Interviewer: How does a nanobody grip a helical surface where small hydrophobic patches lie among charged side chains? The target is small ribosomal subunit protein bS20 from Myxococcia: MANHKSALKRNRQNIKRREANRVLRSGMRTQLKKAREEIQKGGADWKEGEVKAAVRSLAAMAQKGILKRTTASRRISRLMKAANAS

The starting binder, numbered sequentially rather than by an antibody scheme, is: QVQLVETGGGLVQAGGSLRLSCAASGRAFSALYMAWFRQAPGTEREFVALINGDGSTYYADSVKGRFVISRDNDKNMAYLQMNSLKSEDTAIYYCGAARYLVSPYITKPSNIQYWGQGTQVTVSS

Here is the predicted structure of the unmutated complex.
Amino acid sequence: MANHKSALKRNRQNIKRREANRVLRSGMRTQLKKAREEIQKGGADWKEGEVKAAVRSLAAMAQKGILKRTTASRRISRLMKAANAS
Amino acid sequence: QVQLVETGGGLVQAGGSLRLSCAASGRAFSALYMAWFRQAPGTEREFVALINGDGSTYYADSVKGRFVISRDNDKNMAYLQMNSLKSEDTAIYYCGAARYLVSPYITKPSNIQYWGQGTQVTVSS
């Protein structure tokens, strides 16, 4: 059984990691919202602006394991298709 | 392109409070991650706090419970309320911003795309 100090340290680090991941996921949702708003205004370029920021965030989340790779790929593809159609 | 300007630094006695402000220019402020870092002489830039566009926050252990990061998306402003200041809080405080995070750790300076010039905070005993 881990000693009391070691268990408390590991628990605190786990809490901090969950907090950081929550902030990243929440920030990604905001970025997706802004990318969709940019697309709705027309003239969006997935290589620039808020669409690029959202694509980069989804890729980073997948790399970190916060988001499944298949989910990230699907969301990225949908954003790029929407931006190209706009 | 985002430009950041910090204000509110100064000299304060230990136990005192200061409020730092960061004015941002550029589009889509509400989608930015806003952060504060600090740097004491002879050290590397240290993460202090981060706030995303929806108001979710994350703090360094050394400031949690004493510092509060906030934002006003209508005014394109981020703030750092610093309470119960200690001498070890003495540093140049930098406002930082990013539209996306490229590092798996949100506290790394390499995540920051835009930096302000910094504002000096000095805490005297």

Designer: It has to suit both kinds of chemistry. All structures and outcomes here are computed, not measured.

Interviewer: The binder's Tyr58, in CDR2, rests on the target's Glu19 and Ala20. Does phenylalanine in place of Tyr58 reduce affinity?

Designer: Yes, predicted affinity decreases, and no reliable pose emerges. The hydroxyl may matter, though the contacts don't show why.

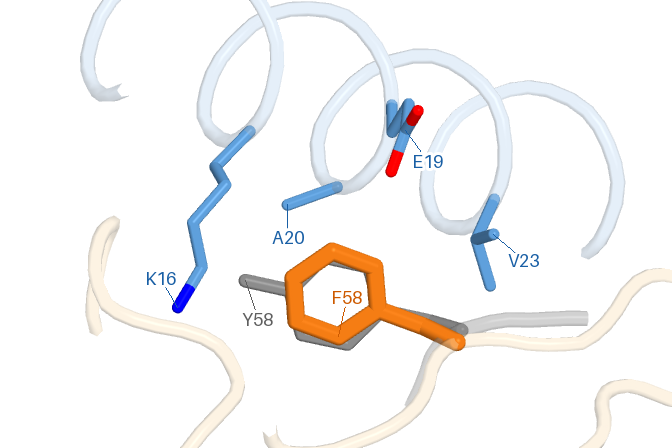
Phenylalanine (orange) in place of Tyr58 (gray), with target residues Lys16, Glu19, Ala20 and Val23 in blue. Dashes in these pictures mark polar contacts in a single prediction; some don't hold up in repeat predictions, and the text doesn't count them.

Interviewer: In CDR1, Tyr33 lies against the target's Gly27 and hydrogen-bonds to its Leu24 backbone. How's binding affected by glutamate in place of Tyr33?

Designer: Negatively, in the prediction, which leaves the binder's position uncertain. A charged side chain probably replaces the ring poorly over glycine.

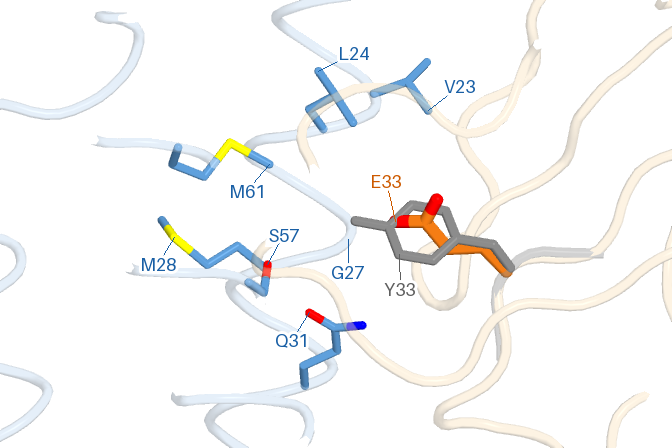
Glutamate in place of Tyr33, overlaid on the earlier pose, with target Leu24 and Gly27.

Interviewer: In CDR3, Ile106 touches the target's Ala20 and Leu24. Label tryptophan in place of Ile106 as gain, loss or neutral.

Designer: A predicted loss, with no dependable pose. Tryptophan may be too bulky here.

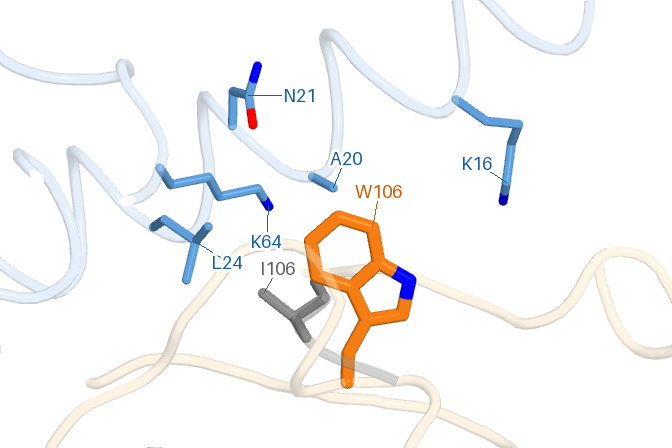
Tryptophan in place of Ile106, overlaid on the earlier pose, with target Ala20 and Leu24.

Interviewer: At that same patch, is glycine in place of Ile106 worth pursuing?

Designer: No, it's expected to bind worse, and its placement is unclear. Taken with tryptophan, this suggests a preference for a medium-sized hydrophobic side chain.

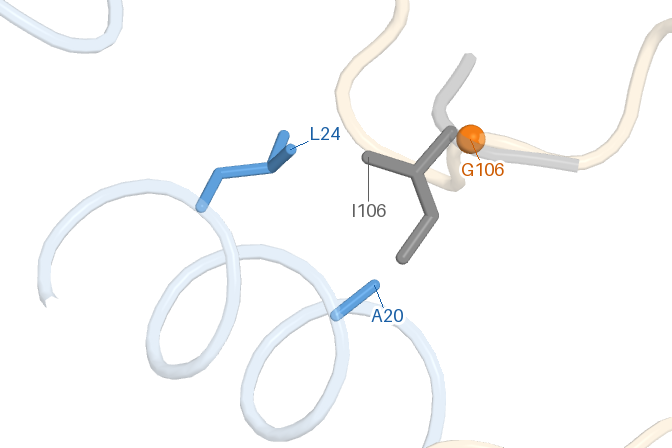
Glycine in place of Ile106, with target Ala20 and Leu24.

Interviewer: Ser56, in CDR2, only grazes the target's Val23 and Ser26. Does glutamate in place of Ser56 reduce affinity?

Designer: No, predicted affinity seems steady. Glutamate meets the target's Val23 and forms a salt bridge with its Arg22, while binder Asp54 pairs with target Arg29. Exposed salt bridges may barely repay the cost of shedding water. The swap isn't kept.

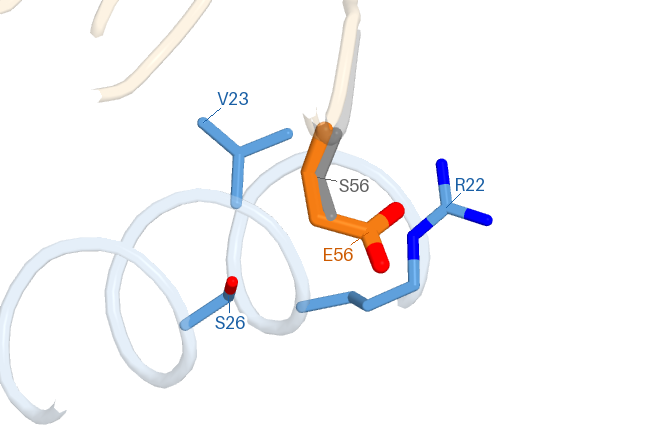
Glutamate in place of Ser56, with target Arg22, Val23 and Ser26.

Interviewer: The binder's Tyr33 and Leu101 both contact the target's Leu24. How's binding affected by arginine in place of Tyr33 plus glutamine in place of Leu101?

Designer: Negatively, as modelled, with no settled pose. Both put polar groups against a hydrophobic patch, so either could be responsible.

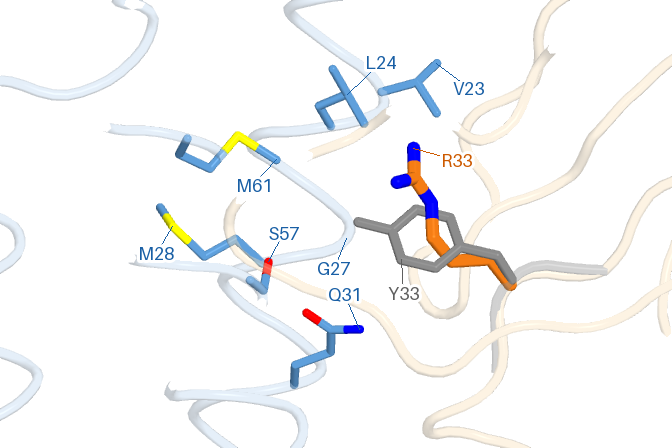
Arginine in place of Tyr33, overlaid on the earlier pose, with target Leu24 and Gly27.

Interviewer: The binder's Leu50, Val102 and Tyr105 brush the target's Val23, Ala60 and Lys64, respectively. Label a variant with phenylalanine in place of Leu50, proline in place of Val102 and leucine in place of Tyr105.

Designer: A computed loss, without a trustworthy pose. Such light contacts don't explain it, though the loops might change shape.

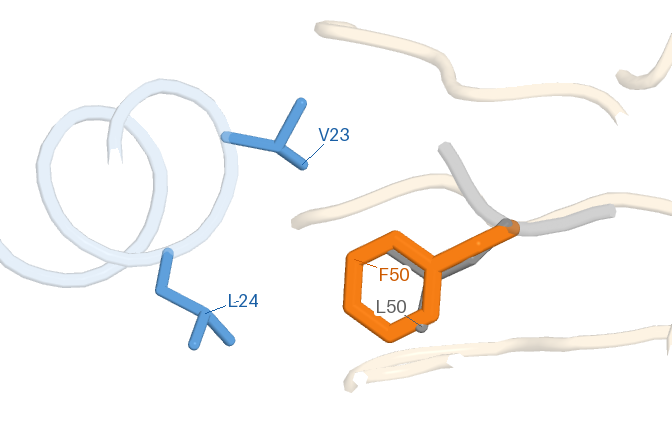
Phenylalanine in place of Leu50, with target Val23 and Leu24.

Interviewer: Is asparagine in place of Leu101, the CDR3 residue against the target's Leu24, worth pursuing?

Designer: No, it's predicted to bind worse, and the pose is uncertain. A polar amide is probably a poor partner for leucine. The start remains the best design so far.

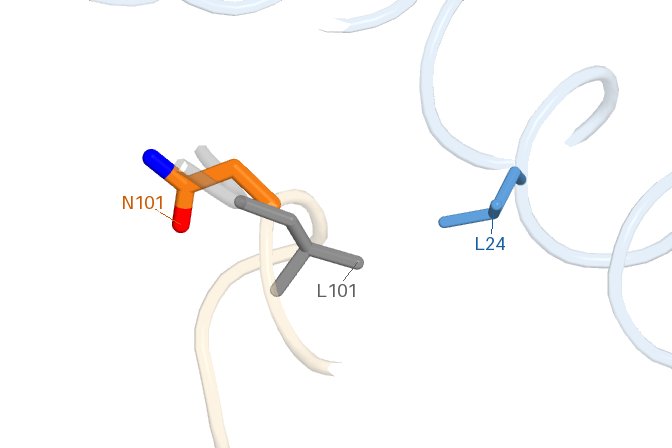
Asparagine in place of Leu101, with target Leu24.

Interviewer: At that same contact, does isoleucine in place of Leu101 reduce affinity?

Designer: No, predicted affinity increases, making this the best design so far. Isoleucine still touches the target's Leu24, while the binder's Arg27, Ala31 and Ile106 gain contacts with the target's Glu50, Gln31 and Val23, respectively. Branching nearer the backbone may steady the loop while keeping the contact hydrophobic.

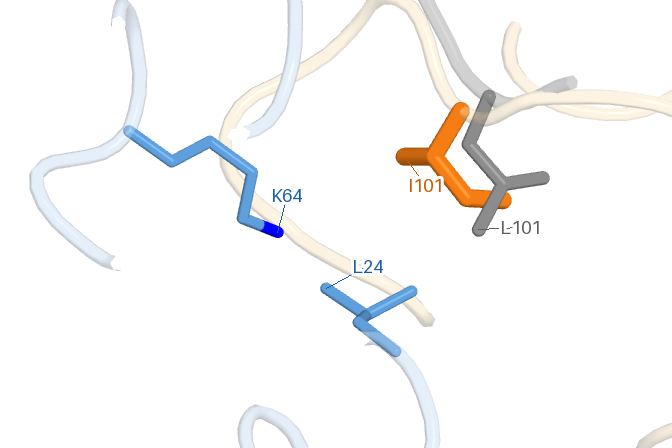
Isoleucine in place of Leu101, with target Leu24 and Lys64.

Interviewer: Binder Asp54 hydrogen-bonds to target Ser26, which binder Ser56 skims. Binder Tyr100 lies on the target's Arg56 and Ser57, hydrogen-bonding to the arginine. How's binding affected by glycine in place of Asp54, alanine in place of Ser56 and valine in place of Tyr100?

Designer: Positively, by prediction, and all three carry forward. Valine sits against the target's Ala53 and Arg56, while glycine and alanine make little contact. Elsewhere, two salt bridges go, and packing appears on the target's Glu50 and Ala60. Smaller side chains may let the loops settle better, but no single swap can take the credit.

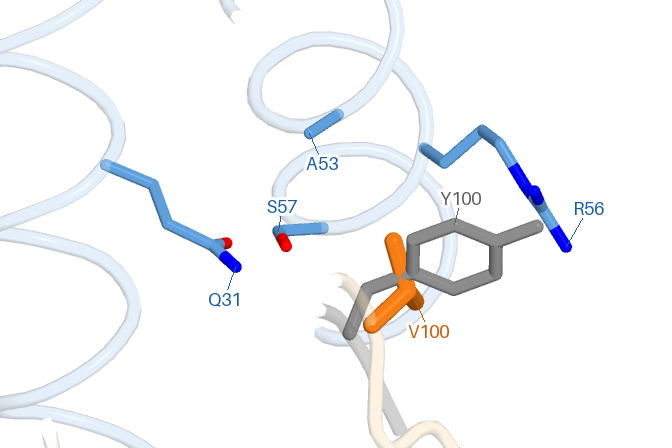
Valine in place of Tyr100, with target Ala53, Arg56 and Ser57.

Interviewer: In CDR2, Asn52 touches the target's Val23 and Gly27, hydrogen-bonding to its Ser26 and its Val23 backbone. Label serine in place of Asn52.

Designer: A predicted gain, and it's kept. Serine retains the bond to target Ser26, and the binder's Tyr33, Leu50 and Ala56 now close on target Val23. The shorter side chain plausibly makes room for them.

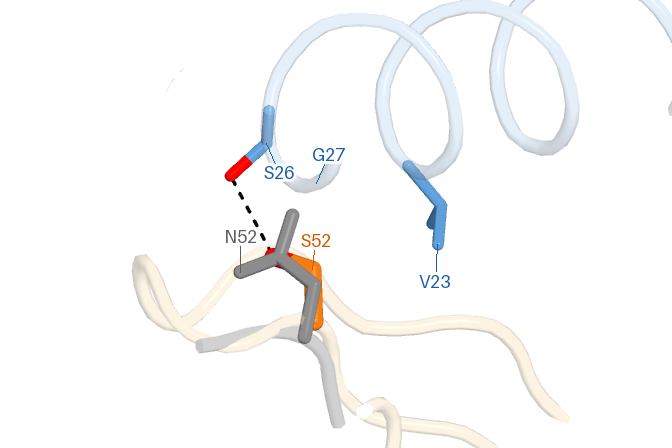
Serine in place of Asn52, with target Val23, Ser26 and Gly27.

Interviewer: The binder's Tyr58 now lies across the target's Lys16, Glu19 and Ala20. Is arginine in place of Tyr58 worth pursuing?

Designer: No, modelled binding is far worse, with no convincing pose. Arginine could in principle pair with that glutamate, but apparently cannot stand in for tyrosine's packing.

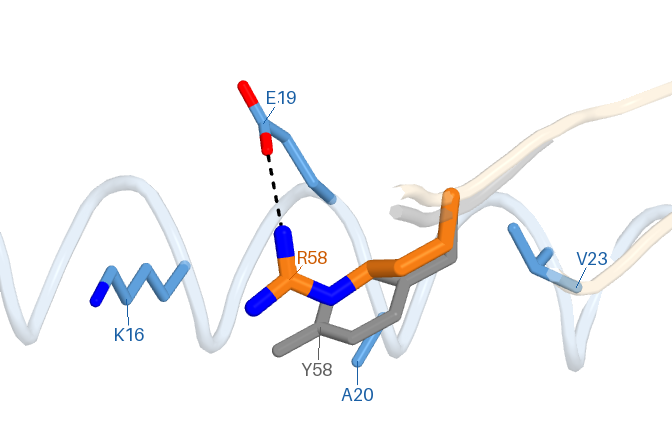
Arginine in place of Tyr58, with target Lys16, Glu19 and Ala20.

Interviewer: Against those same residues, does proline in place of Tyr58 reduce affinity?

Designer: Yes, predicted affinity falls sharply. Proline touches the target's Val23 instead, and the binder's Lys64 loses its salt bridge to target Glu19. Proline lacks tyrosine's reach and may also distort the backbone.

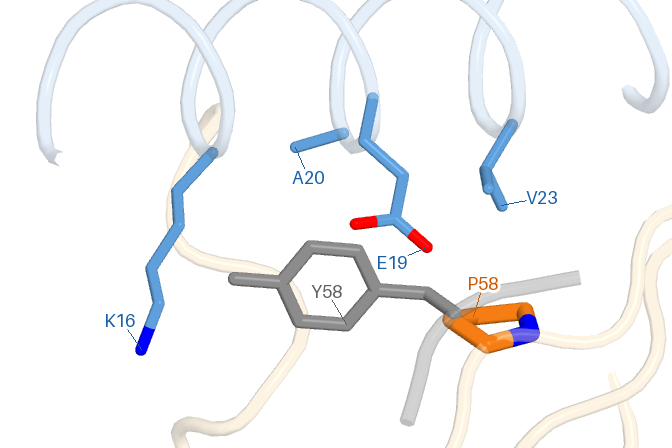
Proline in place of Tyr58, with target Glu19, Ala20 and Val23.

Interviewer: And how's binding affected by valine in place of Tyr58?

Designer: Negatively, in the model. Valine contacts the target's Glu19 and Val23 but misses its Lys16 and Ala20. New contacts elsewhere, with the target's Arg22 and Lys64, apparently don't compensate. Tyrosine stays, perhaps because both its ring and its hydroxyl matter.

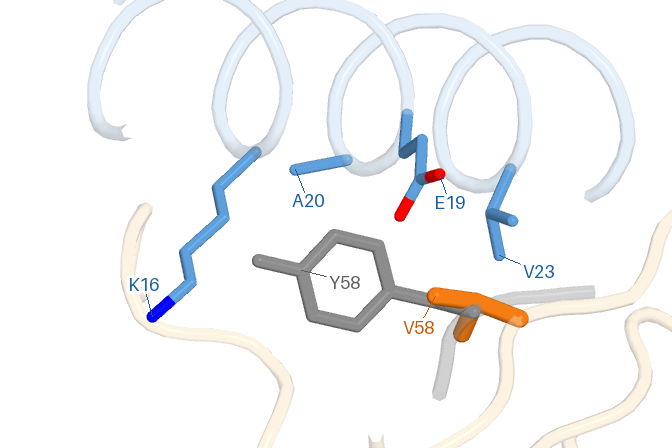
Valine in place of Tyr58, with target Lys16, Glu19, Ala20 and Val23.

Interviewer: The binder's Tyr33 now covers the target's Val23, Leu24 and Gly27, keeping its hydrogen bond to the backbone. Label aspartate in place of Tyr33.

Designer: A large predicted loss, and the binder can't be placed reliably. Like glutamate, aspartate removes the ring and brings charge to a nonpolar surface, which is probably costly.

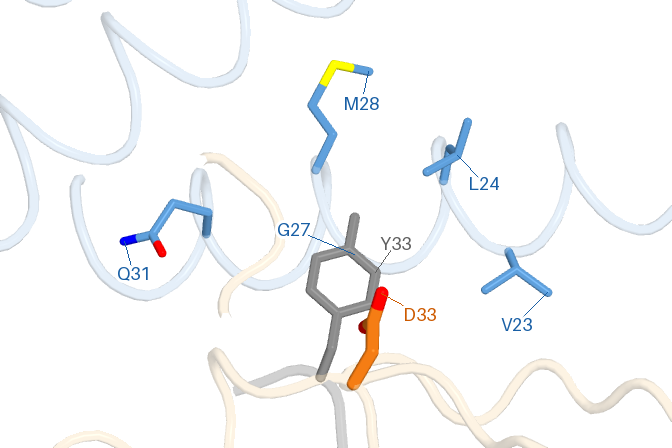
Aspartate in place of Tyr33, with target Val23, Leu24 and Gly27.

Interviewer: In CDR3, Pro104 just reaches the target's Lys64, and Gln113 has no consistent target contact. Is alanine in place of Pro104 plus glutamate in place of Gln113 worth pursuing?

Designer: Yes, it's expected to bind better, and both are kept. Alanine only grazes the target's Lys64, and glutamate its Arg56, while the backbone of binder Ala31 gains a hydrogen bond to target Gln31. Charge attraction or a more relaxed loop might help, but these contacts don't settle the cause.

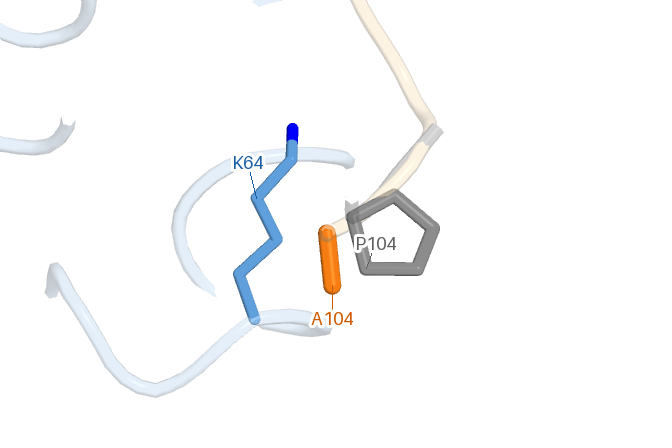
Alanine in place of Pro104, with target Lys64.

Interviewer: Arg99, in CDR3, forms a salt bridge with the target's Glu50, touches its Ala53 and bonds through the backbone to its Gln31. Does leucine in place of Arg99 reduce affinity?

Designer: No, computed affinity increases, giving a new best design so far. Leucine keeps the backbone bond and nestles against the target's Arg56 and Ser57. Binder Arg27 switches from target Glu50 to Asp45, binder Ser30 bonds to the freed glutamate, and binder Tyr33 adds a bond to target Met28's backbone. This rearrangement seems to outweigh the lost salt bridge and some lost packing.

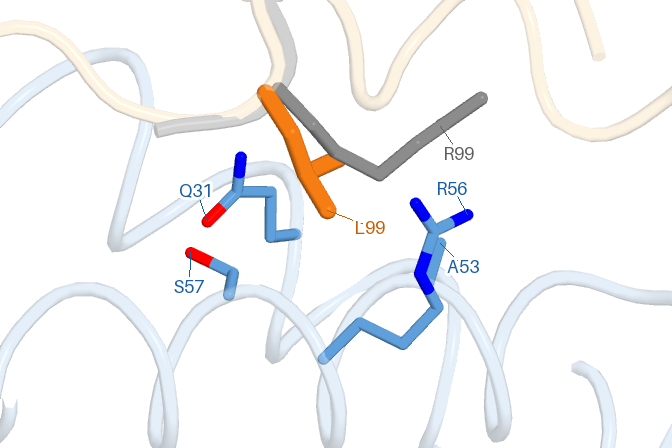
Leucine in place of Arg99, the old binder overlaid on the new pose, with target Gln31, Arg56 and Ser57.

Interviewer: Besides pairing with target Asp45, the binder's Arg27 touches target Glu48 and hydrogen-bonds to its backbone. Label lysine in place of Arg27.

Designer: Neutral, as predicted, so arginine stays. Lysine keeps only the packing against target Glu48, suggesting that those polar contacts add little.

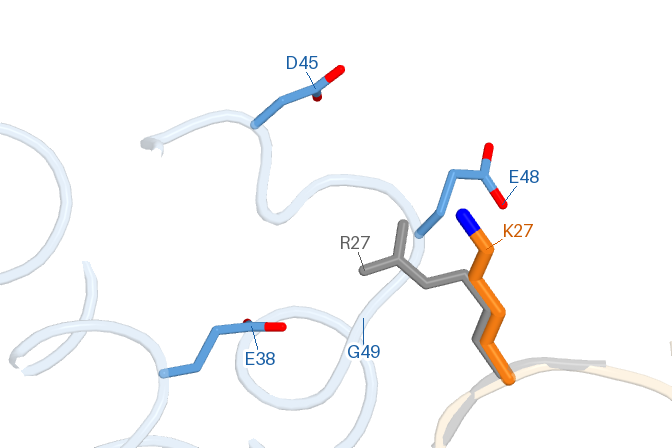
Lysine in place of Arg27, with target Asp45 and Glu48.

Interviewer: Binder Tyr33 bonds to the backbone of the target's Leu24 and Met28, and binder Ile101 leans on that leucine. Is phenylalanine in place of Tyr33 plus leucine in place of Ile101 worth pursuing?

Designer: No, it's predicted to bind worse. Both positions keep their packing, but the hydroxyl's bonds disappear, as does binder Arg27's salt bridge. The missing hydroxyl is a plausible cause, yet leucine already trails isoleucine at 101 in the earlier comparison, so either swap may contribute.

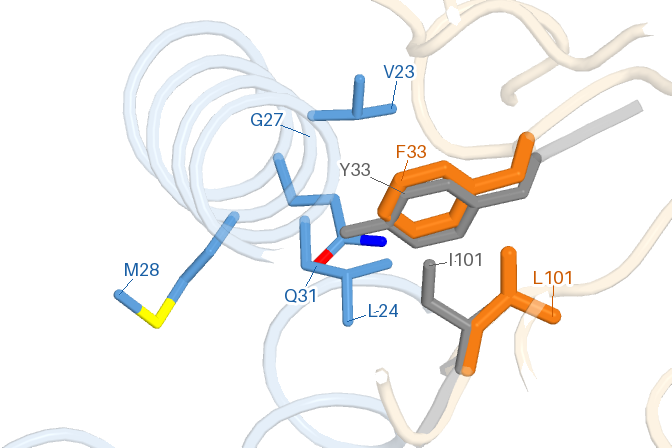
Phenylalanine in place of Tyr33 and leucine in place of Ile101, with target Leu24, Gly27 and Met28.

Interviewer: Which design is best overall?

Designer: The one that brings in Leu99, carrying Ser52, Gly54, Ala56, Val100, Ile101, Ala104 and Glu113 with it. Its predicted binding is far better than the start's, and its interface is modelled with confidence: QVQLVETGGGLVQAGGSLRLSCAASGRAFSALYMAWFRQAPGTEREFVALISGGGATYYADSVKGRFVISRDNDKNMAYLQMNSLKSEDTAIYYCGAALVIVSAYITKPSNIEYWGQGTQVTVSS

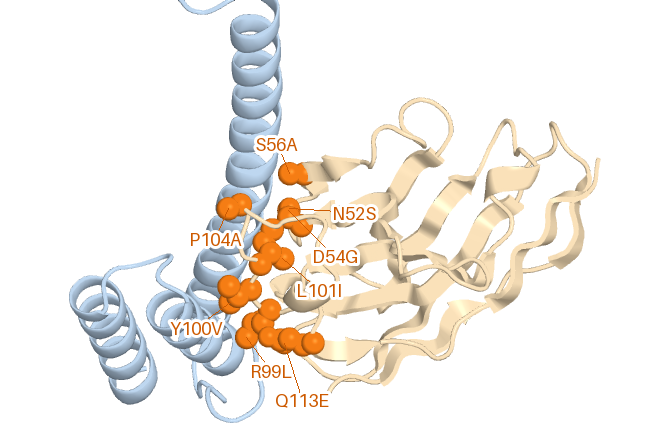
The final complex, target pale blue and binder pale orange, with side chains that differ from the start as orange spheres.

Interviewer: So what does this target want from a binder?

Designer: The predictions favor close packing along the target helix from Glu19 to Gly27. On the binder, that means tyrosines at 33 and 58, isoleucines at 101 and 106, and a small hydrogen-bonding serine at 52. Against the target's Arg56 and Ser57, they favor leucine over arginine at binder position 99. The smaller residues at 54, 56, 100 and 104, and glutamate at 113, have support only in combination.

They disfavor acidic residues at 33, a polar amide at 101, extremes of size at 106, and every replacement tried for Tyr58. Extra salt bridges alone don't reliably improve predicted binding, so fit appears to matter more than pairing every charge.